Single mutations in a nanobody directed at a DUF982 protein

The target was a DUF982 domain-containing protein from the Rhizobium/Agrobacterium group.

Target sequence: MRGATSGIFNVDQMNVIRDAHLDWCAEQSIDPGSPVGQQAAKMMFEAFENGHRDRAELIQACDAFVAARQEAVRLGAPAISSNAAD

Starting nanobody, numbered sequentially along the chain: QVQLQESGGGLVQPGGSLRLSCAASGFTSSIYFDSWVRQAPGEGREWVSTIDSFGTTKYYADSVEGRFTIARDNVKNTLYLLMDSLKSDDTAVYYCARLGRTDSGGYRTYWGQGTQVTVSS

Predicted starting complex, target first:
Amino acid sequence: MRGATSGIFNVDQMNVIRDAHLDWCAEQSIDPGSPVGQQAAKMMFEAFENGHRDRAELIQACDAFVAARQEAVRLGAPAISSNAAD
Amino acid sequence: QVQLQESGGGLVQPGGSLRLSCAASGFTSSIYFDSWVRQAPGEGREWVSTIDSFGTTKYYADSVEGRFTIARDNVKNTLYLLMDSLKSDDTAVYYCARLGRTDSGGYRTYWGQGTQVTVSS
């Protein structure tokens, strides 16, 4: 069993996600509490729920998210705000 | 080997609706982002909408928000754009695009060939 339902995770699962999120944010020089940092955490939780359980896979999900947003901005999408959503 | 193929374009009156489809084949990555991008005659490409491979996080350009809906069917490996309340300004060739991981470990955007949408009174 994947061990998670939406919004409910055991301690070991939370530790994996938290450690990967903090590591990714540190590597990217991103505040984990920023809008981008919060979206990365959401992406990691969703990847985890979809069977991507190890640290490398969670980091890949966030890397793909950033690459996709950079491509969208190149094509005219607005950049994701680094500010809190007011 | 990899392929994106759009369909569902056509001629429609202002205020009408249309559903575009994009069938994907040959891809092996399960973490990717799909987008719709349009290009009107004589203009650059304009990003329309993006969805993640899980179908839960969706983004829209301001010009289409509230009128267009991006969706995906992961069983059929098909991306959709549901277009309502169409305007003449929506006339364009619509492309689907996938950003995904390559066999060599980088990321690449793959493009379909496009489908024409014409909104004309």
């Amino acid at each position: 069993m994947r061990g998670a339902t939406s919004g409910i995770f055991n301690v070991d699962q939370m530790n994996v996600i938290r450690d990967a999120h903090l590591d990714w944010c540190a590597e990217q020089s991103i505040d984990p509490g920023s809008p981008v940092g919060q979206q990365a955490a959401k992406m990691m939780f969703e990847a985890f729920e979809n069977g991507h359980r190890d640290r490398a896979e969670l980091i890949q999900a966030c890397d793909a998210f950033v690459a996709a947003r950079q491509e969208a901005v190149r094509l005219g999408a607005p950049a994701i705000s680094s500010n809190a959503a007011d | 080997q990899v392929q994106l193929q759009e369909s569902g374009g056509g001629l429609v009156q202002p205020g009408g609706s249309l559903r575009l489809s994009c069938a994907a084949s040959g891809f092996t990555s399960s973490i990717y982002f799909d987008s719709w991008v349009r290009q009107a005659p004589g203009e650059g490409r304009e990003w329309v909408s993006t969805i993640d491979s899980f179908g839960t996080t969706k983004y829209y350009a301001d010009s289409v928000e509230g009128r267009f809906t991006i969706a995906r069917d992961n069983v059929k490996n098909t991306l959709y754009l549901l277009m309502d309340s169409l305007k003449s300004d929506d006339t364009a060739v619509y492309y689907c695009a996938r950003l995904g991981r390559t066999d060599s470990g980088g990321y690449r955007t793959y493009w379909g060939q496009g489908t024409q949408v014409t909104v004309s009174s």

All structures and effects on binding were computed, and are presumably reasonable estimates rather than measurements.

The first variant carried Phe54→Asn in CDR2 of the nanobody, where phenylalanine had rested against target residues Met43, Glu46, Ala47, Asn50 and His52. On this prediction, the mutation would make binding weaker than for the starting design, which remained the incumbent. No reliable bound arrangement emerged. A small polar amide probably could not cover the surface occupied by the ring.

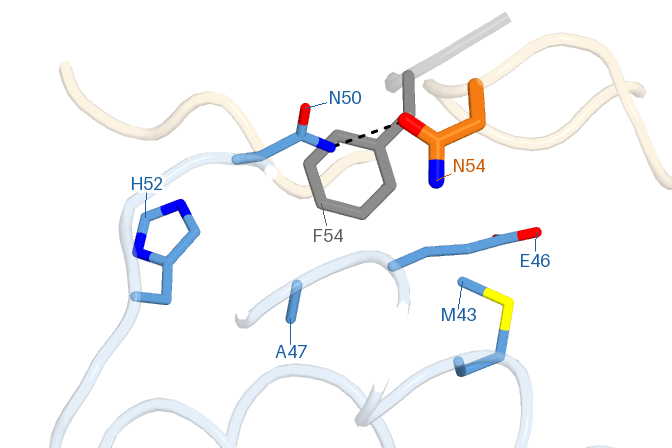
Phe54→Asn, with the old side chain in gray, the new one in orange, and target Met43, Glu46, Ala47, Asn50 and His52 in blue. Only one of the repeated predictions is pictured each time, with dashes for its possible hydrogen bonds; a bond that most other predictions lack is treated as absent in the text.

In CDR3, Thr109→Phe replaced a residue that hydrogen-bonded to target Glu71. In a word, the predicted result was worse. The variant could not be placed with confidence, but phenylalanine lacks a hydroxyl to offer the carboxylate, and its bulk may also have been hard to accommodate.

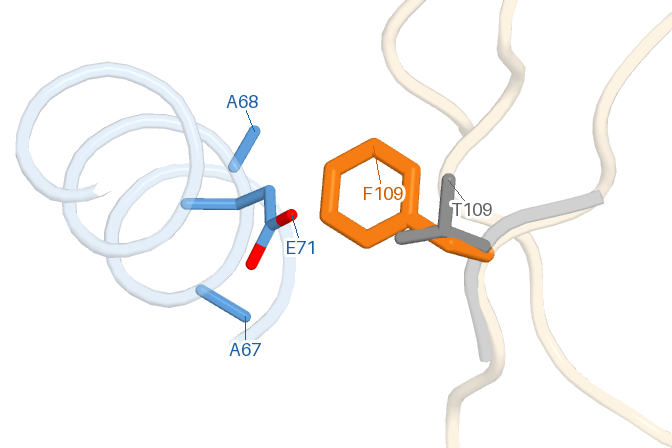
Thr109→Phe beside target Ala67, Ala68 and Glu71.

Phe54→Leu put a branched aliphatic side chain in place of the ring lying between target Met43 and His52. With leucine present, modelled binding was weaker than for the incumbent. The geometry of the complex was uncertain. Since leucine is also nonpolar, the loss suggested that hydrophobicity alone was insufficient here.

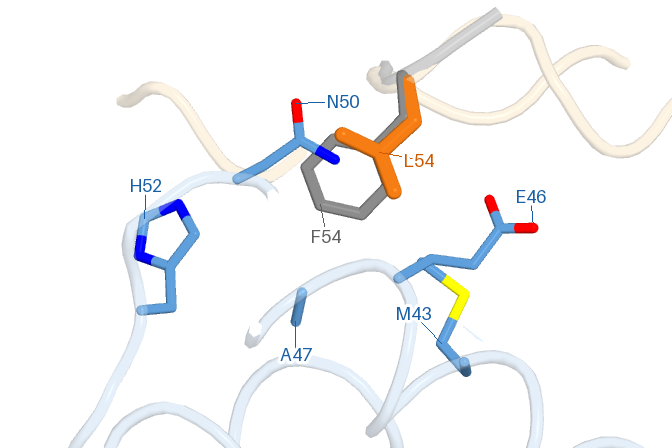
Phe54→Leu laid onto the incumbent's pose, with target Met43, Glu46, Ala47, Asn50 and His52.

Phe54→Met presented a longer, flexible side chain to the same target patch. The predicted outcome was a loss of affinity. No dependable contacts could be assigned. Methionine can adapt to many pockets, but it presumably could not reproduce the broad, rigid face of phenylalanine.

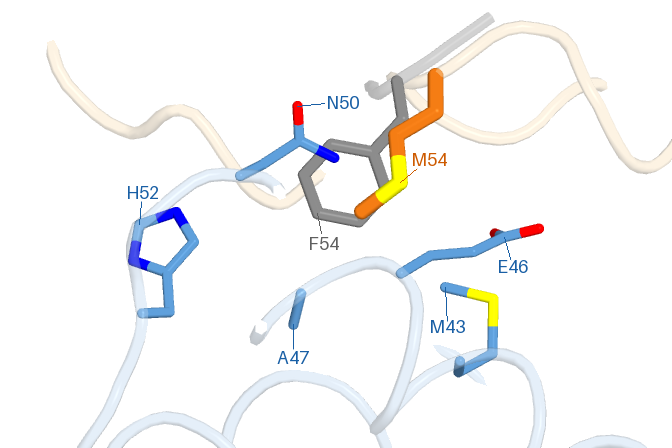
Phe54→Met among target Met43, Glu46, Ala47, Asn50 and His52.

Tyr107→Arg altered a CDR3 residue that hydrogen-bonded to the backbone of target Gln60 and lay along Asp63, Ala64 and Ala67 of the same helix. According to the prediction, this mutation would weaken binding. The nanobody had no well-defined placement. Although arginine might have paired with the aspartate, a flexible, charged side chain was probably a poor cover for the alanines.

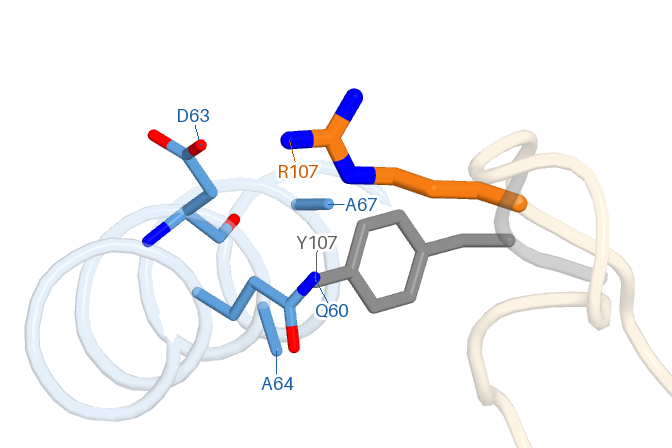
Tyr107→Arg beside target Gln60, Asp63, Ala64 and Ala67.

Elsewhere in CDR3, Arg101→Tyr replaced a side chain that both leaned on and hydrogen-bonded to target Gln60. The computed verdict, put briefly, was worse. The new contacts remained unresolved, though a stiff ring may have been less able than the long arginine to reach the glutamine.

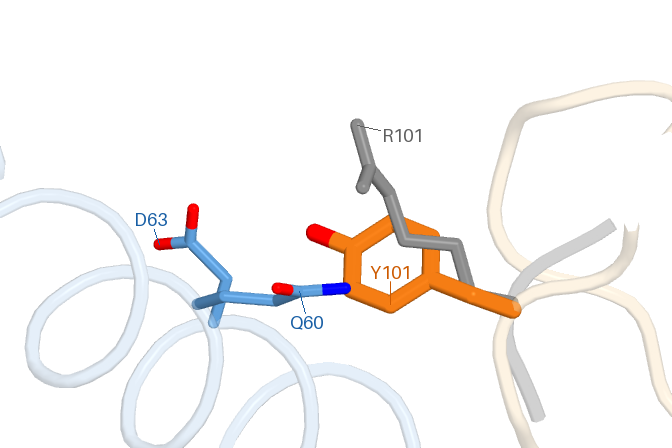
Arg101→Tyr near target Gln60 and Asp63.

Ile31→Asn changed a CDR1 residue that sat against target His52 and Ala61. With asparagine in place, binding was expected to be weaker than for the incumbent. No trustworthy complex was obtained. The likely cost was the exchange of a nonpolar contact for an amide, which needs hydrogen-bonding partners when removed from water.

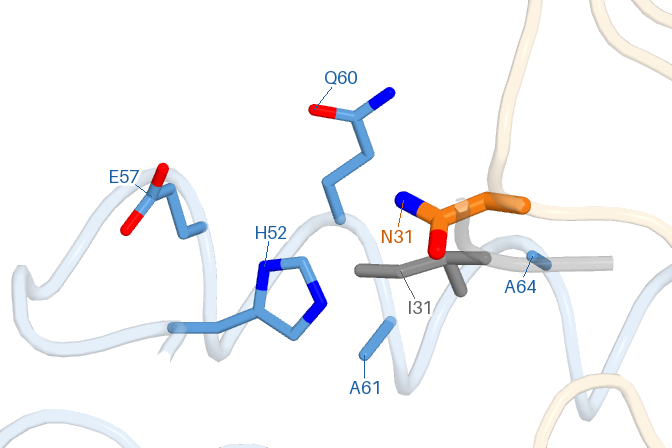
Ile31→Asn with target His52, Glu57, Gln60, Ala61 and Ala64.

Ile31→Pro introduced a cyclic residue at the same contact with target His52 and Ala61. For this mutation, the prediction was reduced affinity. The binding mode was unclear. Proline has less reach than isoleucine and constrains the backbone, and either property could have disturbed the fit of CDR1.

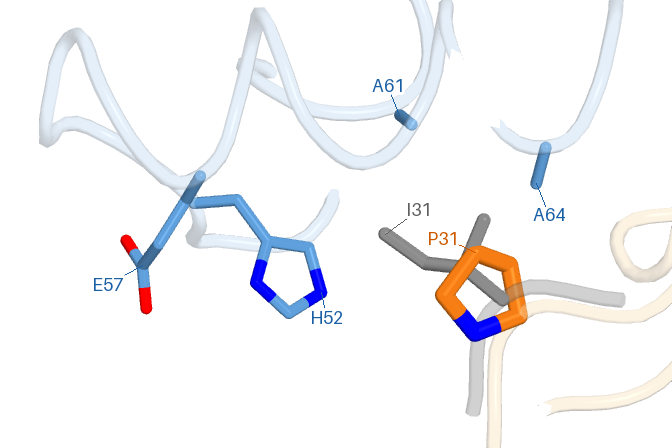
Ile31→Pro with target His52, Glu57, Ala61 and Ala64.

Tyr107→Trp enlarged the aromatic residue lying along the target helix from Gln60 to Ala67. On this prediction, binding would be about the same, and the incumbent was retained. Tryptophan touched target Gln60, Asp63, Ala64 and Ala67 but lacked the hydrogen bond to the Gln60 backbone. Aromatic coverage therefore seemed more important than that bond, although the larger ring may have compensated for its loss.

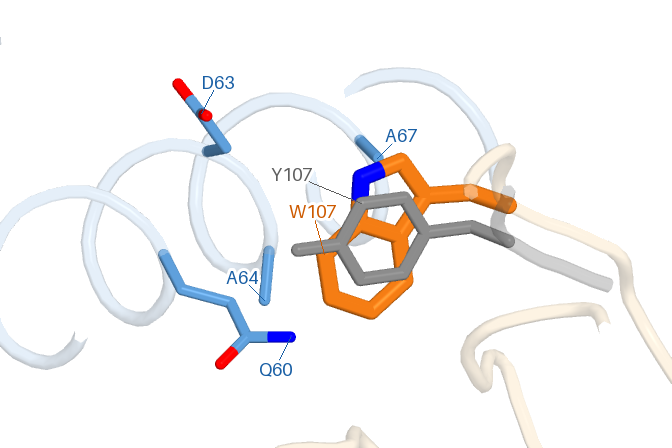
Tyr107→Trp against target Gln60, Asp63, Ala64 and Ala67.

Phe54→His substituted a different ring for the one contacting target Met43, Glu46, Ala47, Asn50 and His52. Summed up in a word, the modelled result was worse. Histidine's contacts could not be established. Aromaticity alone apparently did not suffice either, perhaps because imidazole is smaller and more polar than a phenyl ring.

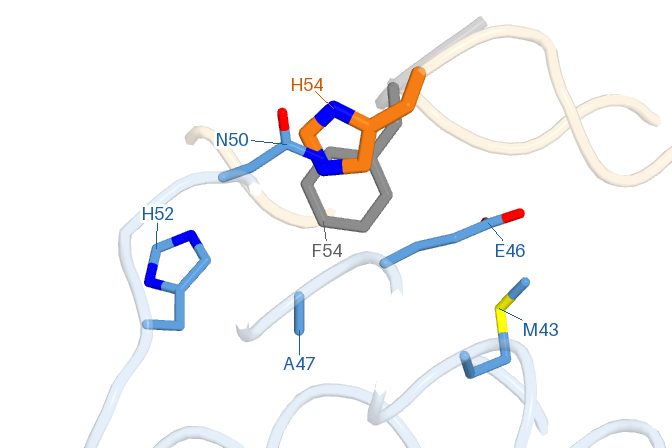
Phe54→His among target Met43, Glu46, Ala47, Asn50 and His52.

Ile31→His placed an imidazole where isoleucine had met target His52 and Ala61. With this mutation, predicted binding fell below that of the incumbent. The calculation did not settle on a credible complex. A flat, polar ring was plausibly a poor substitute for a compact hydrocarbon branch.

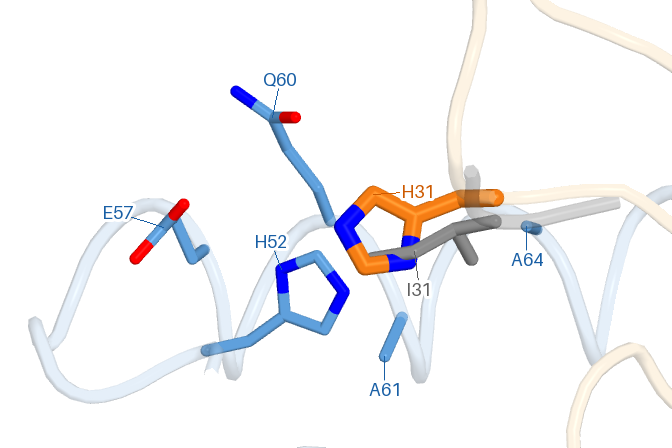
Ile31→His laid onto the incumbent's pose, with target His52, Glu57, Gln60, Ala61 and Ala64.

Tyr107→Asn shortened the side chain that spanned target Gln60, Asp63, Ala64 and Ala67. The computed outcome was a loss of affinity, and the bound orientation was left in doubt. Asparagine can form hydrogen bonds, but it was probably too small and polar to cover this stretch of helix as tyrosine and tryptophan had.

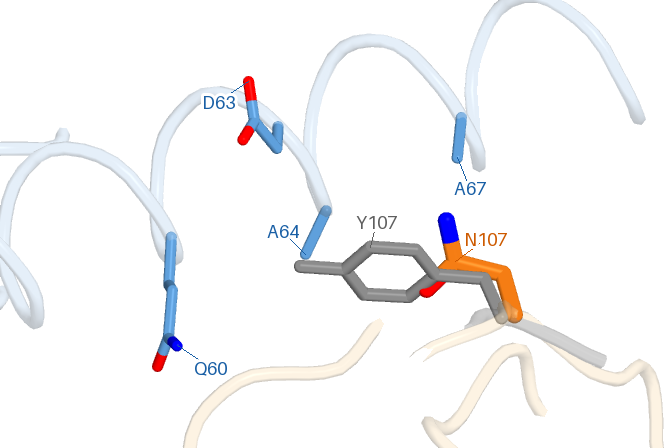
Tyr107→Asn beside target Gln60, Asp63, Ala64 and Ala67.

Ser29→Asp added a negative charge in CDR1, at a position with no persistent target contact. On this prediction, the mutation would make binding stronger, and the variant became the incumbent. The aspartate had no consistent partner either. Elsewhere, nanobody Val37 gained contact with target Leu75 while nanobody Trp111 lost it, and nanobody Tyr59 now hydrogen-bonded to target Gln39 and touched target Arg69. Local contacts did not explain the gain, which may have arisen indirectly through the loop's conformation.

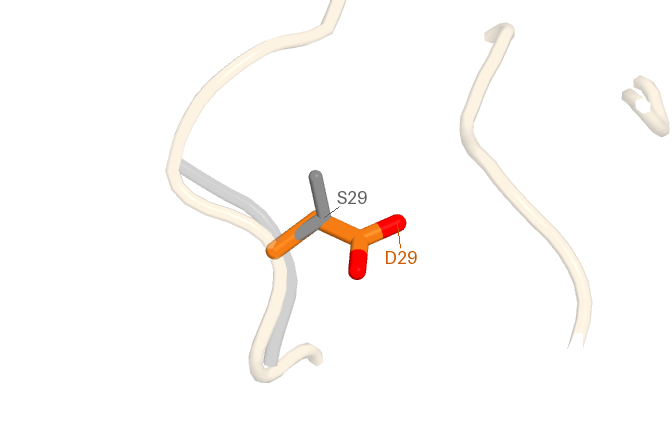
Ser29→Asp, with no target residue close enough to be drawn.

With Asp29 carried forward, Tyr107→Met replaced a ring that lay on target Asp63, Ala64 and Ala67 and now hydrogen-bonded to the Ala64 backbone. In short, the predicted result was far worse. No convincing complex was found. Together with the other substitutions here, this suggested that the helix favored a broad aromatic face, which a flexible nonpolar chain could not supply.

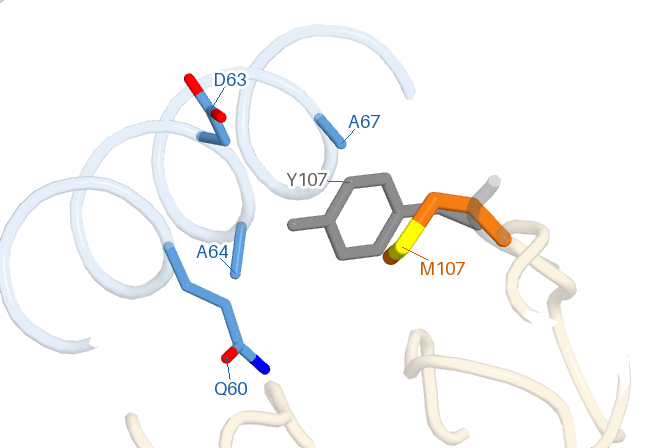
Tyr107→Met laid onto the incumbent's pose, with target Gln60, Asp63, Ala64 and Ala67.

Leu99→Val trimmed a CDR3 side chain in contact with target Ala67 and Ala68. With valine in place, modelled binding was stronger than for the incumbent, and the mutation was kept alongside Asp29. Valine retained both alanine contacts and added target Glu71. Nanobody Ile31, Thr109 and Trp111 gained packing against target Gln60, Glu71 and Leu75, respectively, whereas nanobody Tyr59 parted from target Arg69 and nanobody Tyr107 lost its bond to the target Ala64 backbone. The shorter side chain may have let the helix sit more snugly.

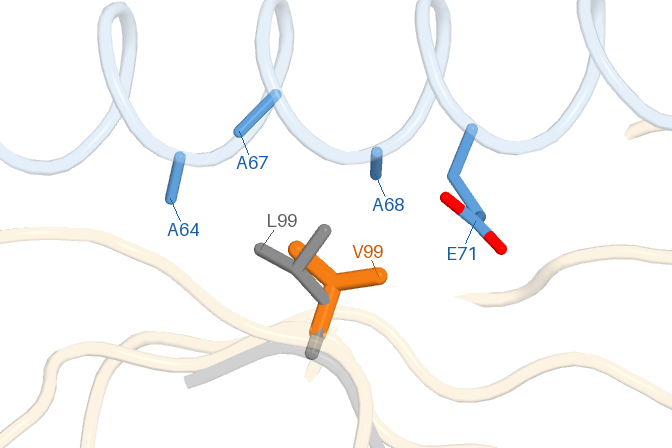
Leu99→Val facing target Ala64, Ala67, Ala68 and Glu71.

Ile31→His was then made in the Asp29 and Val99 background, where isoleucine touched target His52, Gln60 and Ala61. The predicted outcome was a large loss of affinity. Once again the variant could not be positioned reliably, suggesting that the mismatch of histidine with this site persisted despite the changes elsewhere.

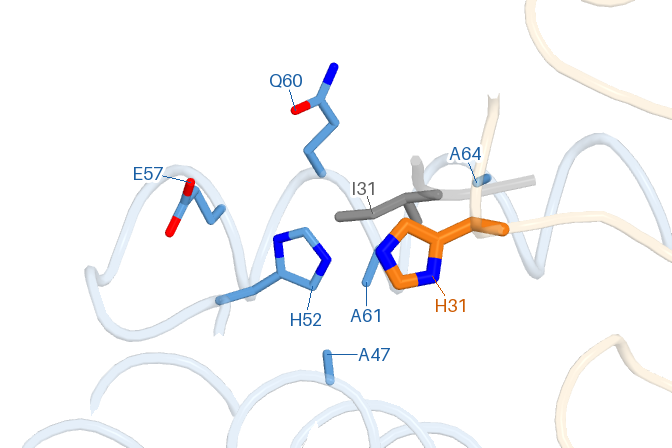
Ile31→His with target Ala47, His52, Glu57, Gln60, Ala61 and Ala64.

Ile31→Phe brought a larger nonpolar side chain to the contact with target His52, Gln60 and Ala61. By this prediction, it would make binding weaker. Phenylalanine kept those partners and reached target Glu57. Nanobody Tyr107 regained its bond to the target Ala64 backbone, while nanobody Val37 lost contact with target Leu75. Touching more residues evidently did not ensure a better fit, and the ring may have altered how the nanobody was seated.

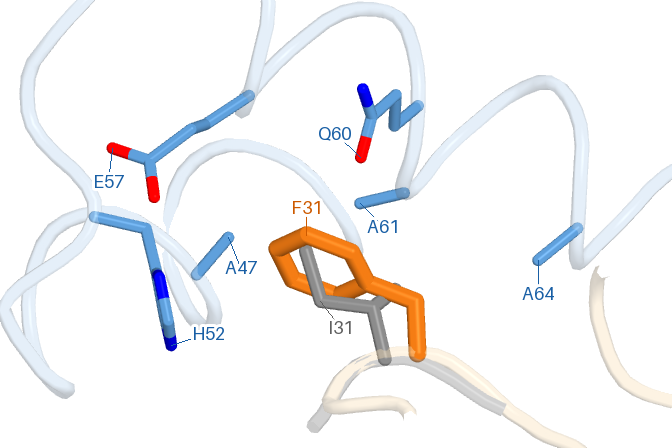
Ile31→Phe with target Ala47, His52, Glu57, Gln60, Ala61 and Ala64.

Phe54→Leu was also made in this incumbent, whose phenylalanine still contacted target Met43, Glu46, Ala47, Asn50 and His52. Put briefly, the computed result was far worse. The nanobody shifted, leaving leucine against target Lys42, Met43 and Glu46. Nanobody Ile31 exchanged target His52 and Gln60 for Met43 and Phe65, and nanobody Phe33 exchanged target Met43 for Arg69. The ring's reach toward target Asn50 and His52 had probably helped hold CDR1 and CDR2 in register.

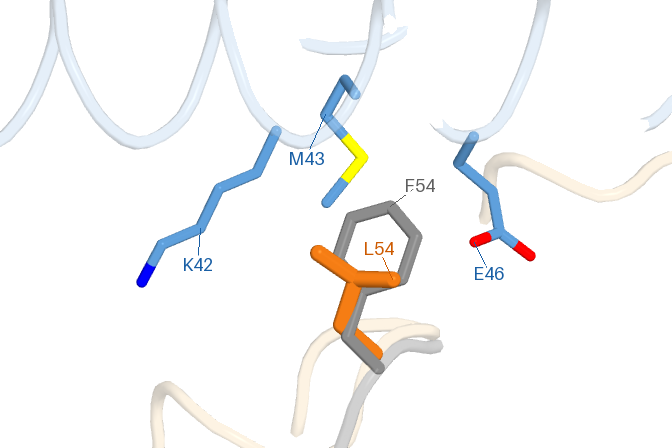
Phe54→Leu with the incumbent laid onto the new pose, beside target Lys42, Met43 and Glu46.

Asp52→Asn neutralized a nanobody CDR2 residue that touched target Met43 and lay close to the similarly charged target Glu46. With asparagine in place, predicted binding was stronger than for the incumbent, and the mutation was adopted. The new amide hydrogen-bonded to target Glu46 and no longer touched the methionine. The likely explanation was that a repulsion had become an attraction with almost no change in size.

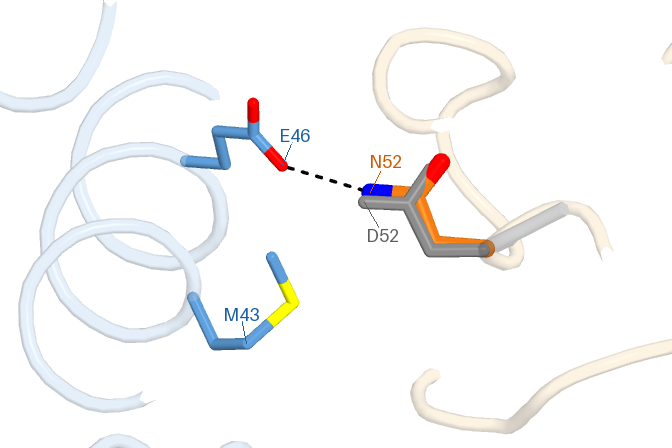
Asp52→Asn beside target Met43 and Glu46.

The best design overall combined Ser29→Asp, Leu99→Val and Asp52→Asn. It was predicted to bind far better than the starting nanobody, and its interface was modelled with confidence.

Final sequence: QVQLQESGGGLVQPGGSLRLSCAASGFTDSIYFDSWVRQAPGEGREWVSTINSFGTTKYYADSVEGRFTIARDNVKNTLYLLMDSLKSDDTAVYYCARVGRTDSGGYRTYWGQGTQVTVSS

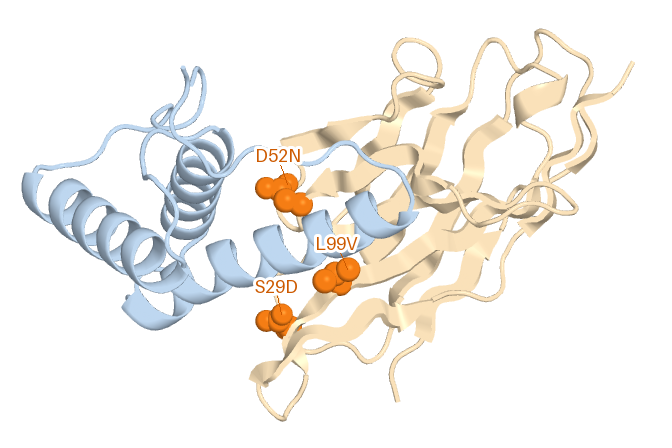
The whole final complex, with the target in pale blue, the nanobody in pale orange, and its Asp29, Asn52 and Val99 side chains as orange spheres.

Taken together, the predictions favored a binder that laid well-fitted nonpolar and aromatic side chains along the target's helices. Nanobody position 54 called for phenylalanine, against target Glu46, Ala47, Asn50 and His52, and position 107 for tyrosine or tryptophan, over target Asp63, Ala64 and Ala67. Compact branched residues were preferred at nanobody positions 31 and 99, namely isoleucine beside target His52 and Ala61, and valine against target Ala67 and Ala68. Nanobody Phe33 covered target Met43, Ala64, Phe65 and Ala68, and framework residues Val37, Trp47 and Trp111 gathered around target Leu75, although these positions were never varied.

At the polar sites, the predictions favored neutral hydrogen-bond donors facing the target's glutamates, with nanobody Asn52, Thr56 and Thr57 at Glu46 and nanobody Thr109 at Glu71. They also preferred arginine to tyrosine at nanobody position 101, and aspartate to serine at position 29. That aspartate hydrogen-bonded to target Gln60 in the final complex, though it had not when introduced. The features to avoid were a negative charge beside target Glu46, smaller or nonaromatic replacements at nanobody positions 54 and 107, polar residues or proline at 31, and bulky rings at 31, 101 or 109.